Client: Which surface does this minibinder cover? The target is a DUF2846 domain-containing protein from Gammaproteobacteria.

Target: MFKHFMMSAAALSFAVLSGCASVPMESPEKDQAFKSFSAPPQDQAGLYIFRDSMLGAALKKSVKIDGEVIGETAANTYFYRLITPGPHTLATESEFSDNLLELNAQGGKNHYVRQSIKMGLFVGGAKLTEVSEAEGQKAVAETKLAR

Starting binder: DEESEGSTPPARRFKRWVMRNLRRWLRENPGLSLEEVMDKYLRYLLKKYGGAVAAAASDILLRYLENQ

Structure prediction before any mutation:
């Protein structure tokens, strides 16, 4: 009973902050669980994709893994996905075409990718950059899990 | 003129205020990158003035970055 009320209250609290763009959010319990940064199974890799800046706060930007849209980010949000070890193409929405990041995922490890809002030639786009585990964990801890 | 770009006098004053304050924040934070300072400044604006002000300032700062 209390968990259901607390989860609803947490969702409402995020909505109060949405004078900026907002996206669907996961429960605080799932968010806390993924912030343990537990290693994935050896036959999988983990992928944290995060957006940890207020720059571009009015914008939602999509993220793709291997051509499949996994969702849209708002400021201070992240996703977590399990992916197969080996090469992957990550993409994020930009004005003309997606900006791509080639990632070589290592089995049993989590990878950390920052989405940054960047101005290209015309309108706000985004780009993806792999960061170190230490930098990624620090940044993800300051964001909230999006659905 | 700035009006041909769709700007109104209040919008031009707001943009000028945002940029003047950004320059001050840059001087006060010489060890941070431009984008890091912008992020800190936007978080301050969000807390002090709310989401509408922060979002409008964010758009101005993004457009400034594009012209760099």
């Amino acid at each position: 009973m209390f968990k259901h009320f607390m989860m609803s209250a947490a969702a409402l609290s995020f909505a109060v902050l949405s004078g900026c763009a907002s996206v669907p959010m996961e429960s605080p319990e799932k968010d806390q669980a993924f912030k343990s940064f537990s290693a994935p199974p050896q036959d999988q890799a983990g992928l944290y994709i995060f957006r940890d800046s207020m720059l571009g706060a009015a914008l939602k930007k999509s993220v793709k893994i291997d051509g499949e849209v996994i969702g849209e980010t708002a400021a201070n949000t992240y996703f977590y996905r399990l992916i197969t070890p080996g090469p992957h193409t990550l993409a994020t929405e930009s004005e003309f075409s997606d900006n791509l990041l080639e990632l070589n995922a290592q089995g049993g490890k989590n990878h950390y990718v920052r989405q940054s809002i960047k101005m290209g030639l015309f309108v706000g786009g985004a780009k993806l950059t792999e960061v170190s585990e230490a930098e990624g964990q620090k940044a993800v801890a300051e964001t909230k899990l999006a659905r | 003129d700035e009006e041909s770009e769709g700007s109104t006098p209040p919008a031009r004053r707001f943009k000028r205020w945002v940029m003047r304050n950004l320059r001050r924040w840059l001087r006060e934070n010489p060890g941070l990158s431009l984008e890091e300072v912008m992020d800190k400044y936007l978080r301050y604006l969000l807390k002090k003035y709310g989401g509408a002000v922060a979002a409008a300032a964010s758009d101005i700062l993004l457009r400034y970055l594009e012209n760099q």

Consultant: Mainly the target loop from Asp52 to Ala57 and a strand carrying Ile117, Lys118 and Met119. The binder's second and third helices lay hydrophobic side chains against the loop's Met54 and Leu55, with polar contacts around them. All structures and binding outcomes here are computed predictions, not assay results.

Client: Take that binder as the working design. Should its D39W mutant bind the target worse?

Consultant: Yes, it is predicted to bind far worse. Binder Asp39, in the second helix, hydrogen-bonds to target Ser53 and the backbone of Met54. With tryptophan, no reliable binding arrangement emerges, probably because the bulky ring cannot reproduce the carboxylate's bonds.

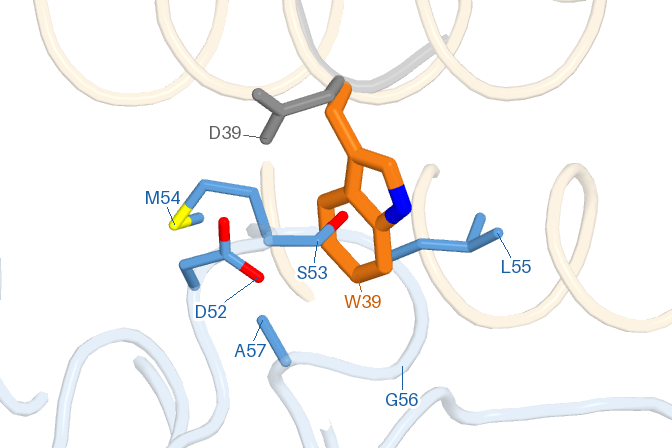
D39W beside target Asp52 to Ala57, with the old side chain gray, the new one orange and target residues blue. Here and below, any dashes link polar atoms that lie close in one sampled model; the discussion ignores those that don't recur across predictions.

Client: Does the binder bind better with E35Q/L61N/L62I/E66I?

Consultant: No, the prediction is far worse. Binder Glu35 forms a salt bridge with target Lys118. On the binder's third helix, Leu61 grazes target Leu55, Leu62 rests against Leu55, Ile117 and Met119, and Glu66 meets Met119. The mutant cannot be placed with confidence. Lost charge and altered packing may both matter, but no single mutation can be blamed.

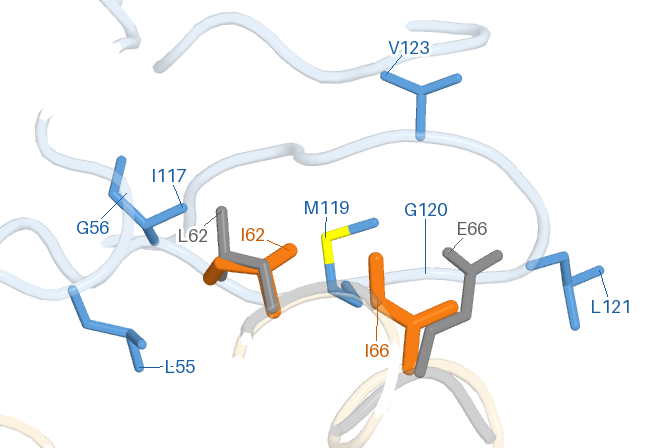
L62I and E66I near target Leu55, Ile117 and Met119.

Client: What does L46I do to affinity?

Consultant: It sharply reduces predicted affinity. Binder Leu46, in the second helix, lies against target Met54, and the mutant has no dependable fit. Isoleucine is just as hydrophobic but branches nearer the backbone, so shape seems to matter here.

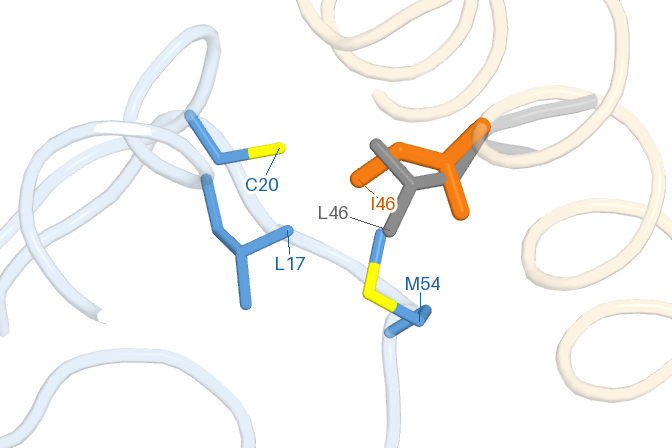
L46I with target Leu17, Cys20 and Met54.

Client: Summarise the binding consequence of L62R.

Consultant: Greatly reduced binding is expected. Binder Leu62 spans target Leu55, Ile117 and Met119, while arginine yields no convincing complex. Burying a charge in that hydrophobic patch is probably too costly.

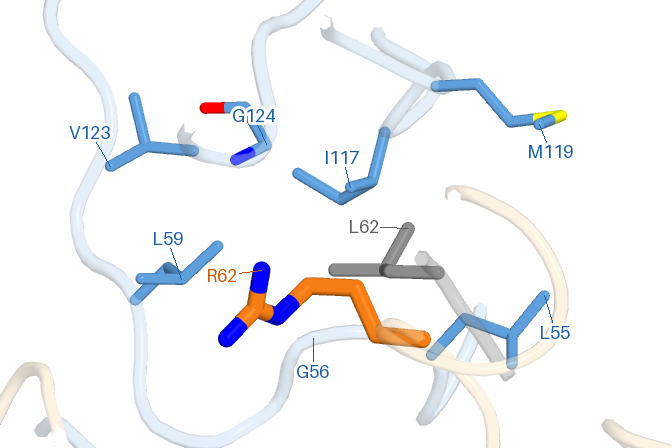
L62R among target Leu55, Ile117 and Met119.

Client: Should the S58G mutant bind worse than the working design?

Consultant: Yes, far worse in the prediction. From the third helix, binder Ser58 hydrogen-bonds to the backbone of target Gly56 and Ala57. The mutant finds no clear placement, plausibly because glycine lacks the hydroxyl and also loosens helices.

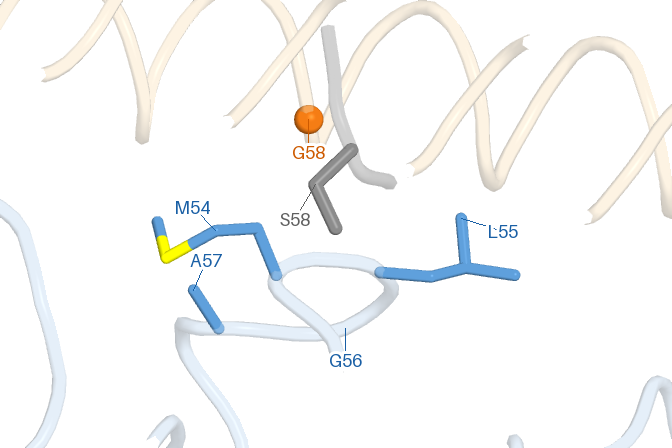
S58G beside target Met54, Leu55, Gly56 and Ala57.

Client: Does the binder do better with G51S?

Consultant: Yes, it is predicted to bind better. Binder Gly51, in the third helix, only brushes target Gly19 and Cys20. Serine nestles against Cys20 and hydrogen-bonds to its backbone, and the binder shifts position. That added anchor probably explains the gain, and G51S joins the working design.

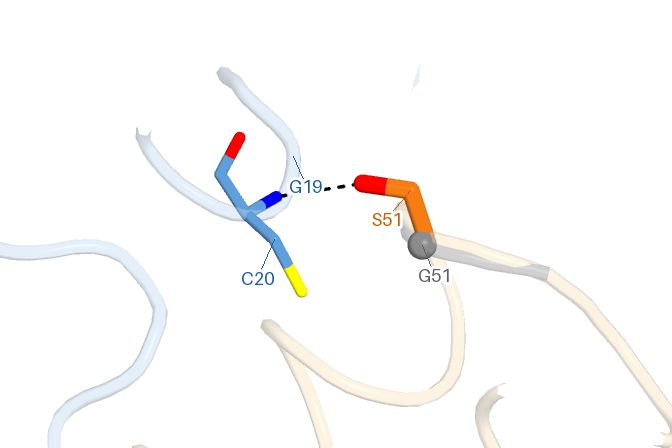
G51S with target Gly19 and Cys20.

Client: How does M38A affect affinity?

Consultant: It leaves predicted affinity about the same. Binder Met38, in the second helix, presses on target Leu55, which alanine scarcely reaches, so the long side chain appears dispensable. The working design retains Met38.

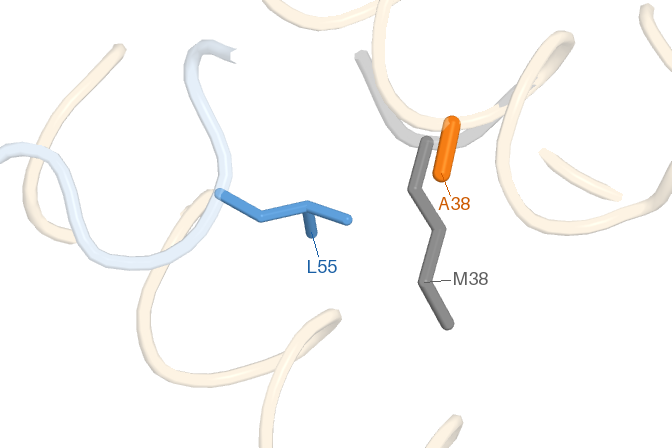
M38A next to target Leu55.

Client: Sum up what L42I/K48R/S51L/E66P means for binding.

Consultant: Much weaker predicted binding, with no trustworthy placement. In the working design, Leu42 contacts target Met54 and Leu55, Ser51 bonds to target Cys20, Glu66 meets target Met119, and Lys48 has no steady partner. Changed packing, a lost hydroxyl or proline in a helix could each contribute; this mutant cannot separate them.

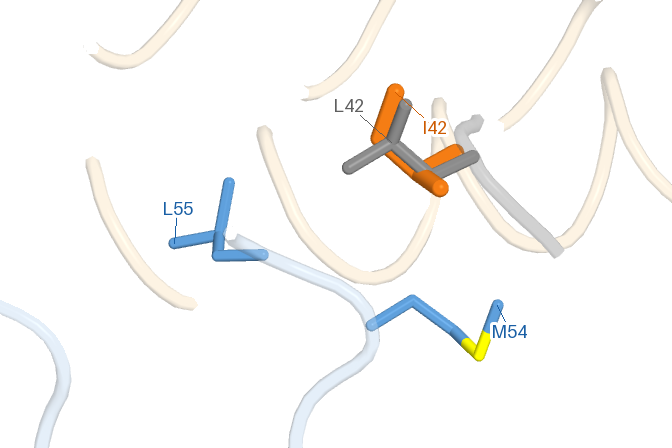
L42I against target Met54 and Leu55.

Client: We are deciding what to keep, so should the Y64W mutant bind worse than the working design?

Consultant: Yes, it is expected to bind worse. Neither ring at this third-helix position touches the target steadily. The binder shifts, however, and its Met38 loses contact with target Leu55, which suggests an indirect effect.

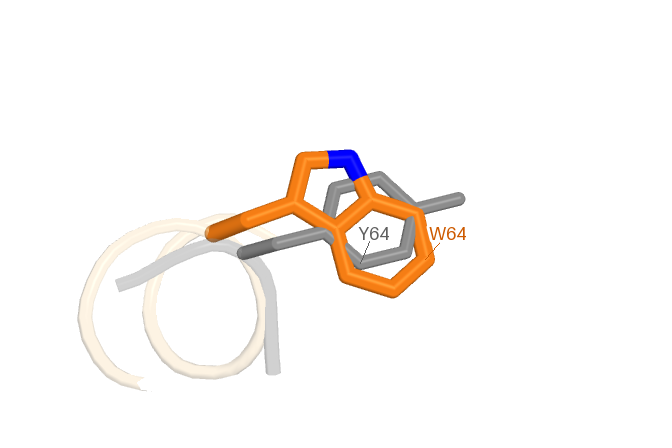
Y64W, with no target residue close enough to draw.

Client: Is binding better with E28A/M38A/R63V/Y64W?

Consultant: Yes, predicted binding improves. Binder Arg63, in the third helix, only skims target Met119, whereas valine packs against it, and binder Leu62 gives up its own Met119 contact. Binder Ala38 hardly reaches target Leu55, and positions 28, in the first helix, and 64 have no steady target contact before or after.

Hydrophobic valine plausibly suits methionine, but its contribution is not isolated. Separately, M38A looks neutral and Y64W harmful, so the credit belongs to the combination. All four enter the working design.

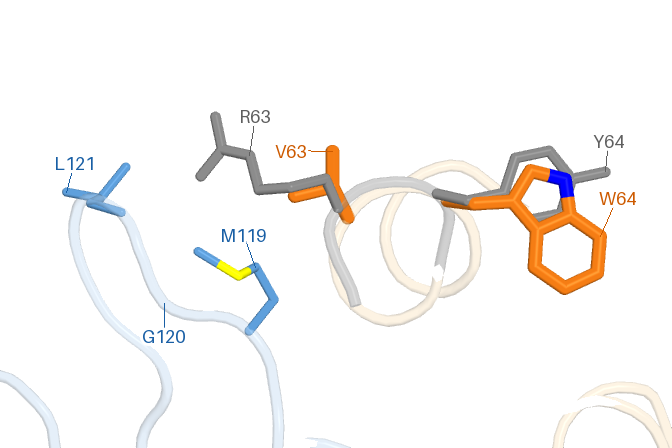
R63V and Y64W, shown with target Met119, Gly120 and Leu121.

Client: What does A38L do to affinity?

Consultant: It greatly lowers computed affinity. Binder Ala38 lightly touches target Leu55; with leucine, the binder moves and the position has no steady contact. Since methionine is tolerated in the earlier design, leucine's branched shape may be more of a problem than its size.

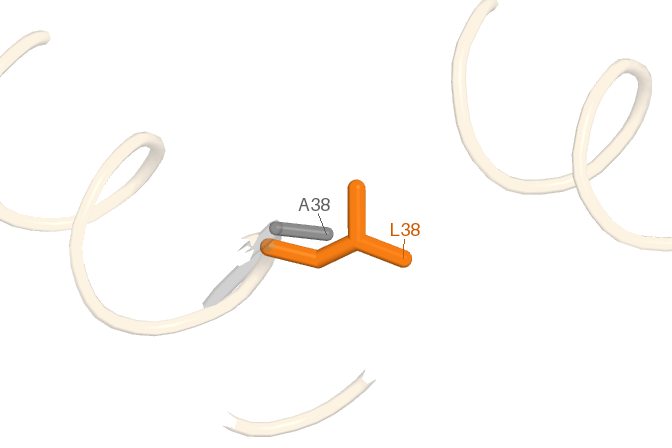
A38L, with no target residue near enough to show.

Client: Summarise the effect of D39H on binding.

Consultant: Predicted binding is much reduced. Binder Asp39 sits against target Ser53 and bonds to the Met54 backbone, while histidine gives no reliable complex. Together with the tryptophan result, this suggests the loop prefers a compact carboxylate to a ring.

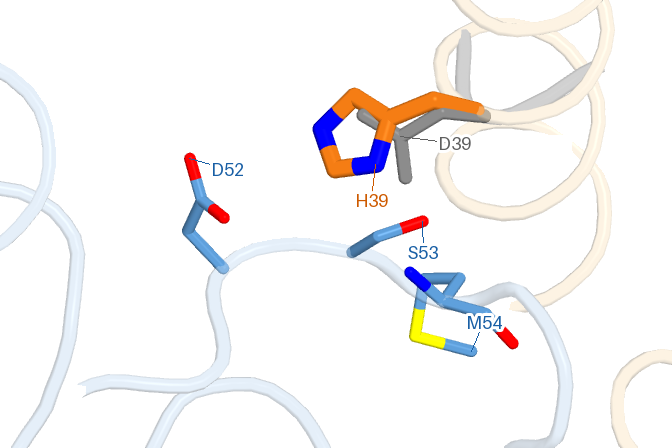
D39H beside target Asp52, Ser53 and Met54.

Client: Should the E66A mutant bind worse than the working design?

Consultant: No, it is predicted to bind better. Both glutamate and alanine at this third-helix position contact target Met119, so the contacts alone do not explain it. Alanine may help by favoring the helix or by removing charge beside a hydrophobic residue. E66A is carried forward.

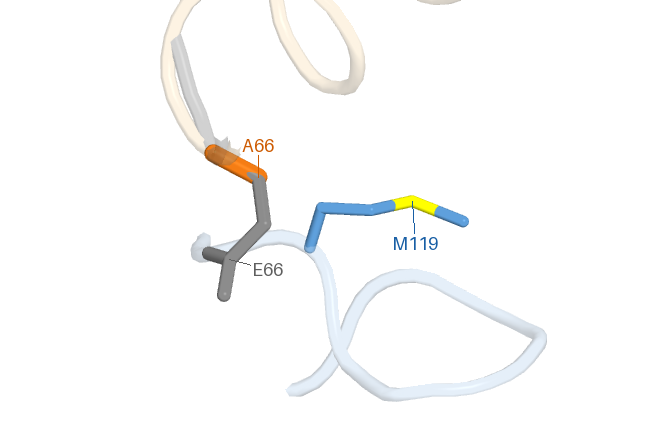
E66A next to target Met119.

Client: Does S51V make the binder bind better?

Consultant: No, modelled binding is far worse. Valine still touches target Cys20 but loses serine's hydrogen bond. The binder repositions: its Ala55 leaves target Cys20, and its Leu62 trades target Leu55 and Gly56 for Met119. A branched, nonpolar residue here seems to unsettle the third helix's wider fit.

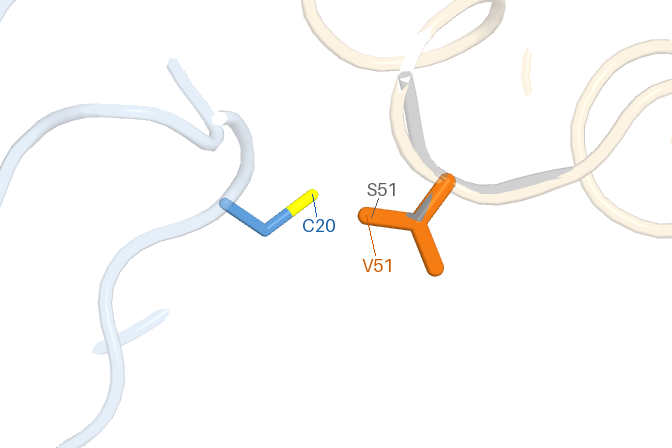
S51V against target Cys20.

Client: What happens to affinity with L46K?

Consultant: It is predicted to fall steeply. Lysine reaches target Met54 as leucine does, but the binder shifts and its Ala38, which in the working design now rests on target Leu55, loses that contact. As with isoleucine, the likely lesson is that leucine's particular nonpolar shape fits this spot.

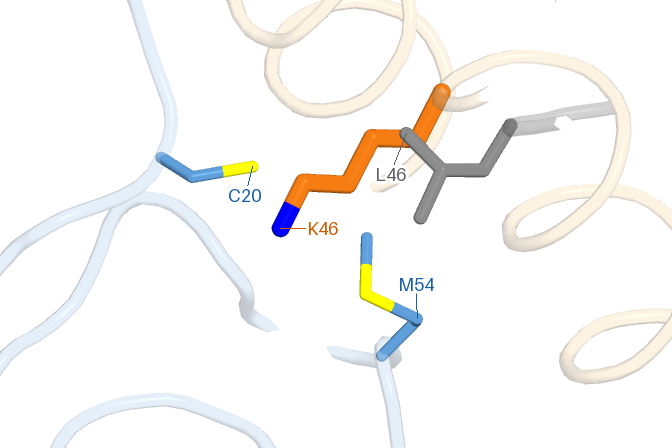
L46K with target Cys20 and Met54.

Client: Give me the binding consequence of S51D.

Consultant: Essentially unaltered binding is expected. Like serine, aspartate lies against target Cys20 and hydrogen-bonds to its backbone, so either small polar residue appears to serve. The working design keeps Ser51.

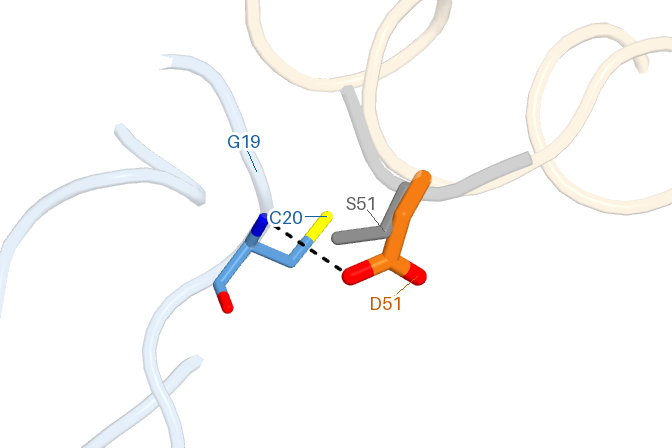
S51D near target Gly19 and Cys20.

Client: Should the S51A mutant bind worse than the working design?

Consultant: Yes, the prediction is worse. Alanine loses the hydrogen bond to target Cys20 and only grazes Ser18, Gly19 and Cys20. Because the mutation removes just the hydroxyl, it supports the idea that this bond is what makes serine useful.

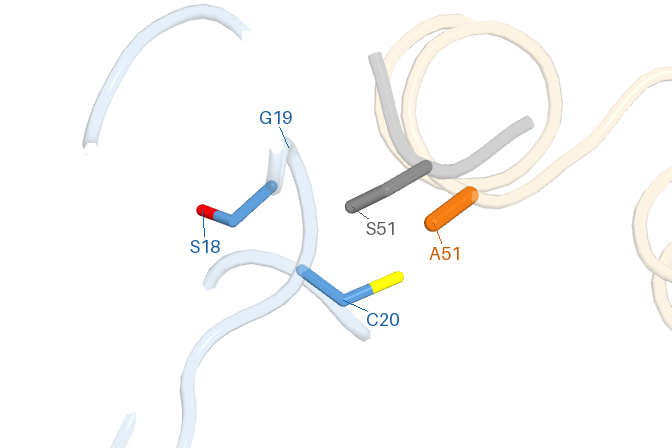
S51A beside target Ser18, Gly19 and Cys20.

Client: Does the binder bind better with A38P?

Consultant: No, it is expected to bind far worse. Binder Ala38 rests on target Leu55, and the proline mutant has no credible placement. Proline lacks the backbone hydrogen that a helix uses for bonding, so it may distort the second helix.

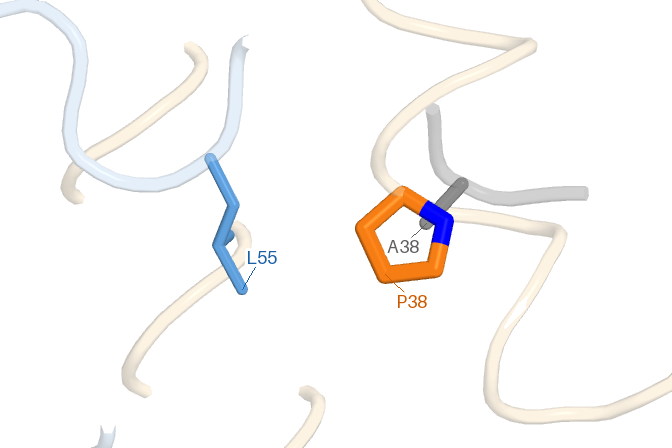
A38P next to target Leu55.

Client: What does L42F do to affinity?

Consultant: It strongly reduces predicted affinity. Binder Leu42, in the second helix, fits against both target Met54 and Leu55. Phenylalanine produces no dependable complex, probably because its rigid ring is too large for that space.

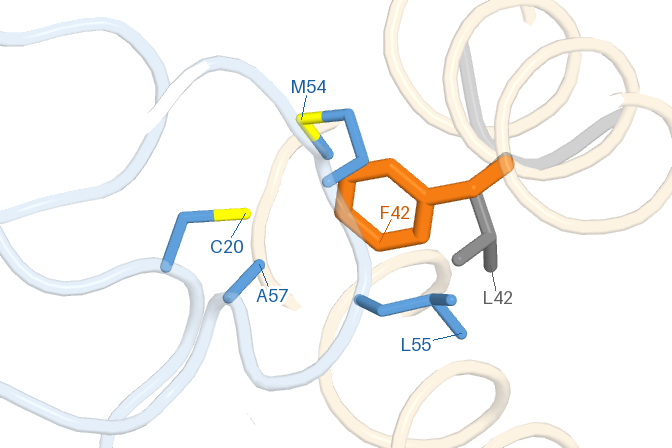
L42F among target Cys20, Met54, Leu55 and Ala57.

Client: Which design comes out best overall?

Consultant: The one carrying E28A/M38A/G51S/R63V/Y64W/E66A. It is predicted to bind far better than the starting binder, with a confidently modelled interface.

Final binder: DEESEGSTPPARRFKRWVMRNLRRWLRANPGLSLEEVADKYLRYLLKKYGSAVAAAASDILLVWLANQ

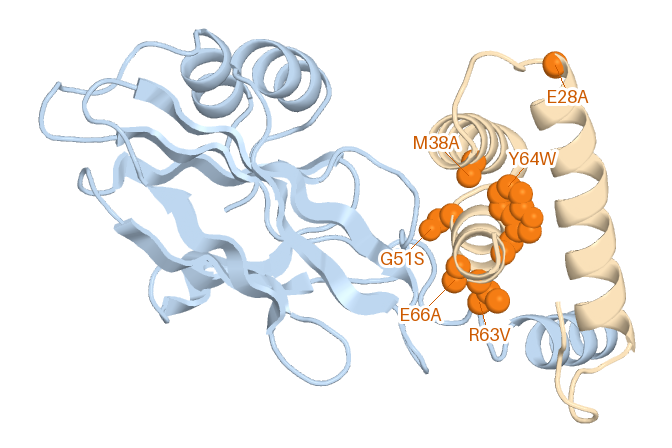
The whole final complex, with the target pale blue, the binder pale orange and side chains that differ from the start as orange spheres.

Client: So what does this target want from a binder?

Consultant: The predictions favor a closely fitted set of leucines around target Met54 and Leu55. Binder Leu42 touches both, Leu46 covers Met54, and Leu62 and Leu65 meet Leu55, with Leu62 also reaching target Ile117. Beside them, binder position 38 accepts alanine or, in the earlier design, methionine. At target Met119, the favored design presents small nonpolar side chains, Val63 and Ala66, though only alanine's benefit is seen in isolation.

They also favor short polar side chains that bond to the target's backbone: binder Asp39 to Met54, Ser58 to Met54, Gly56 and Ala57, and serine or aspartate at binder position 51 to Cys20. The final model additionally pairs binder Glu35 with target Lys118, binder Arg43 with target Asp52 and Asn76, and binder Phe14 with target Leu12. No single mutation tests those contacts or that of Leu65.

In the binder, the predictions argue against rings at 39 or 42, isoleucine or lysine at 46, arginine at 62, glycine at 58, nonpolar residues at 51, and leucine or proline at 38. Even a swap as mild as leucine to isoleucine can sharply weaken predicted binding, so match each side chain's shape as well as its chemistry.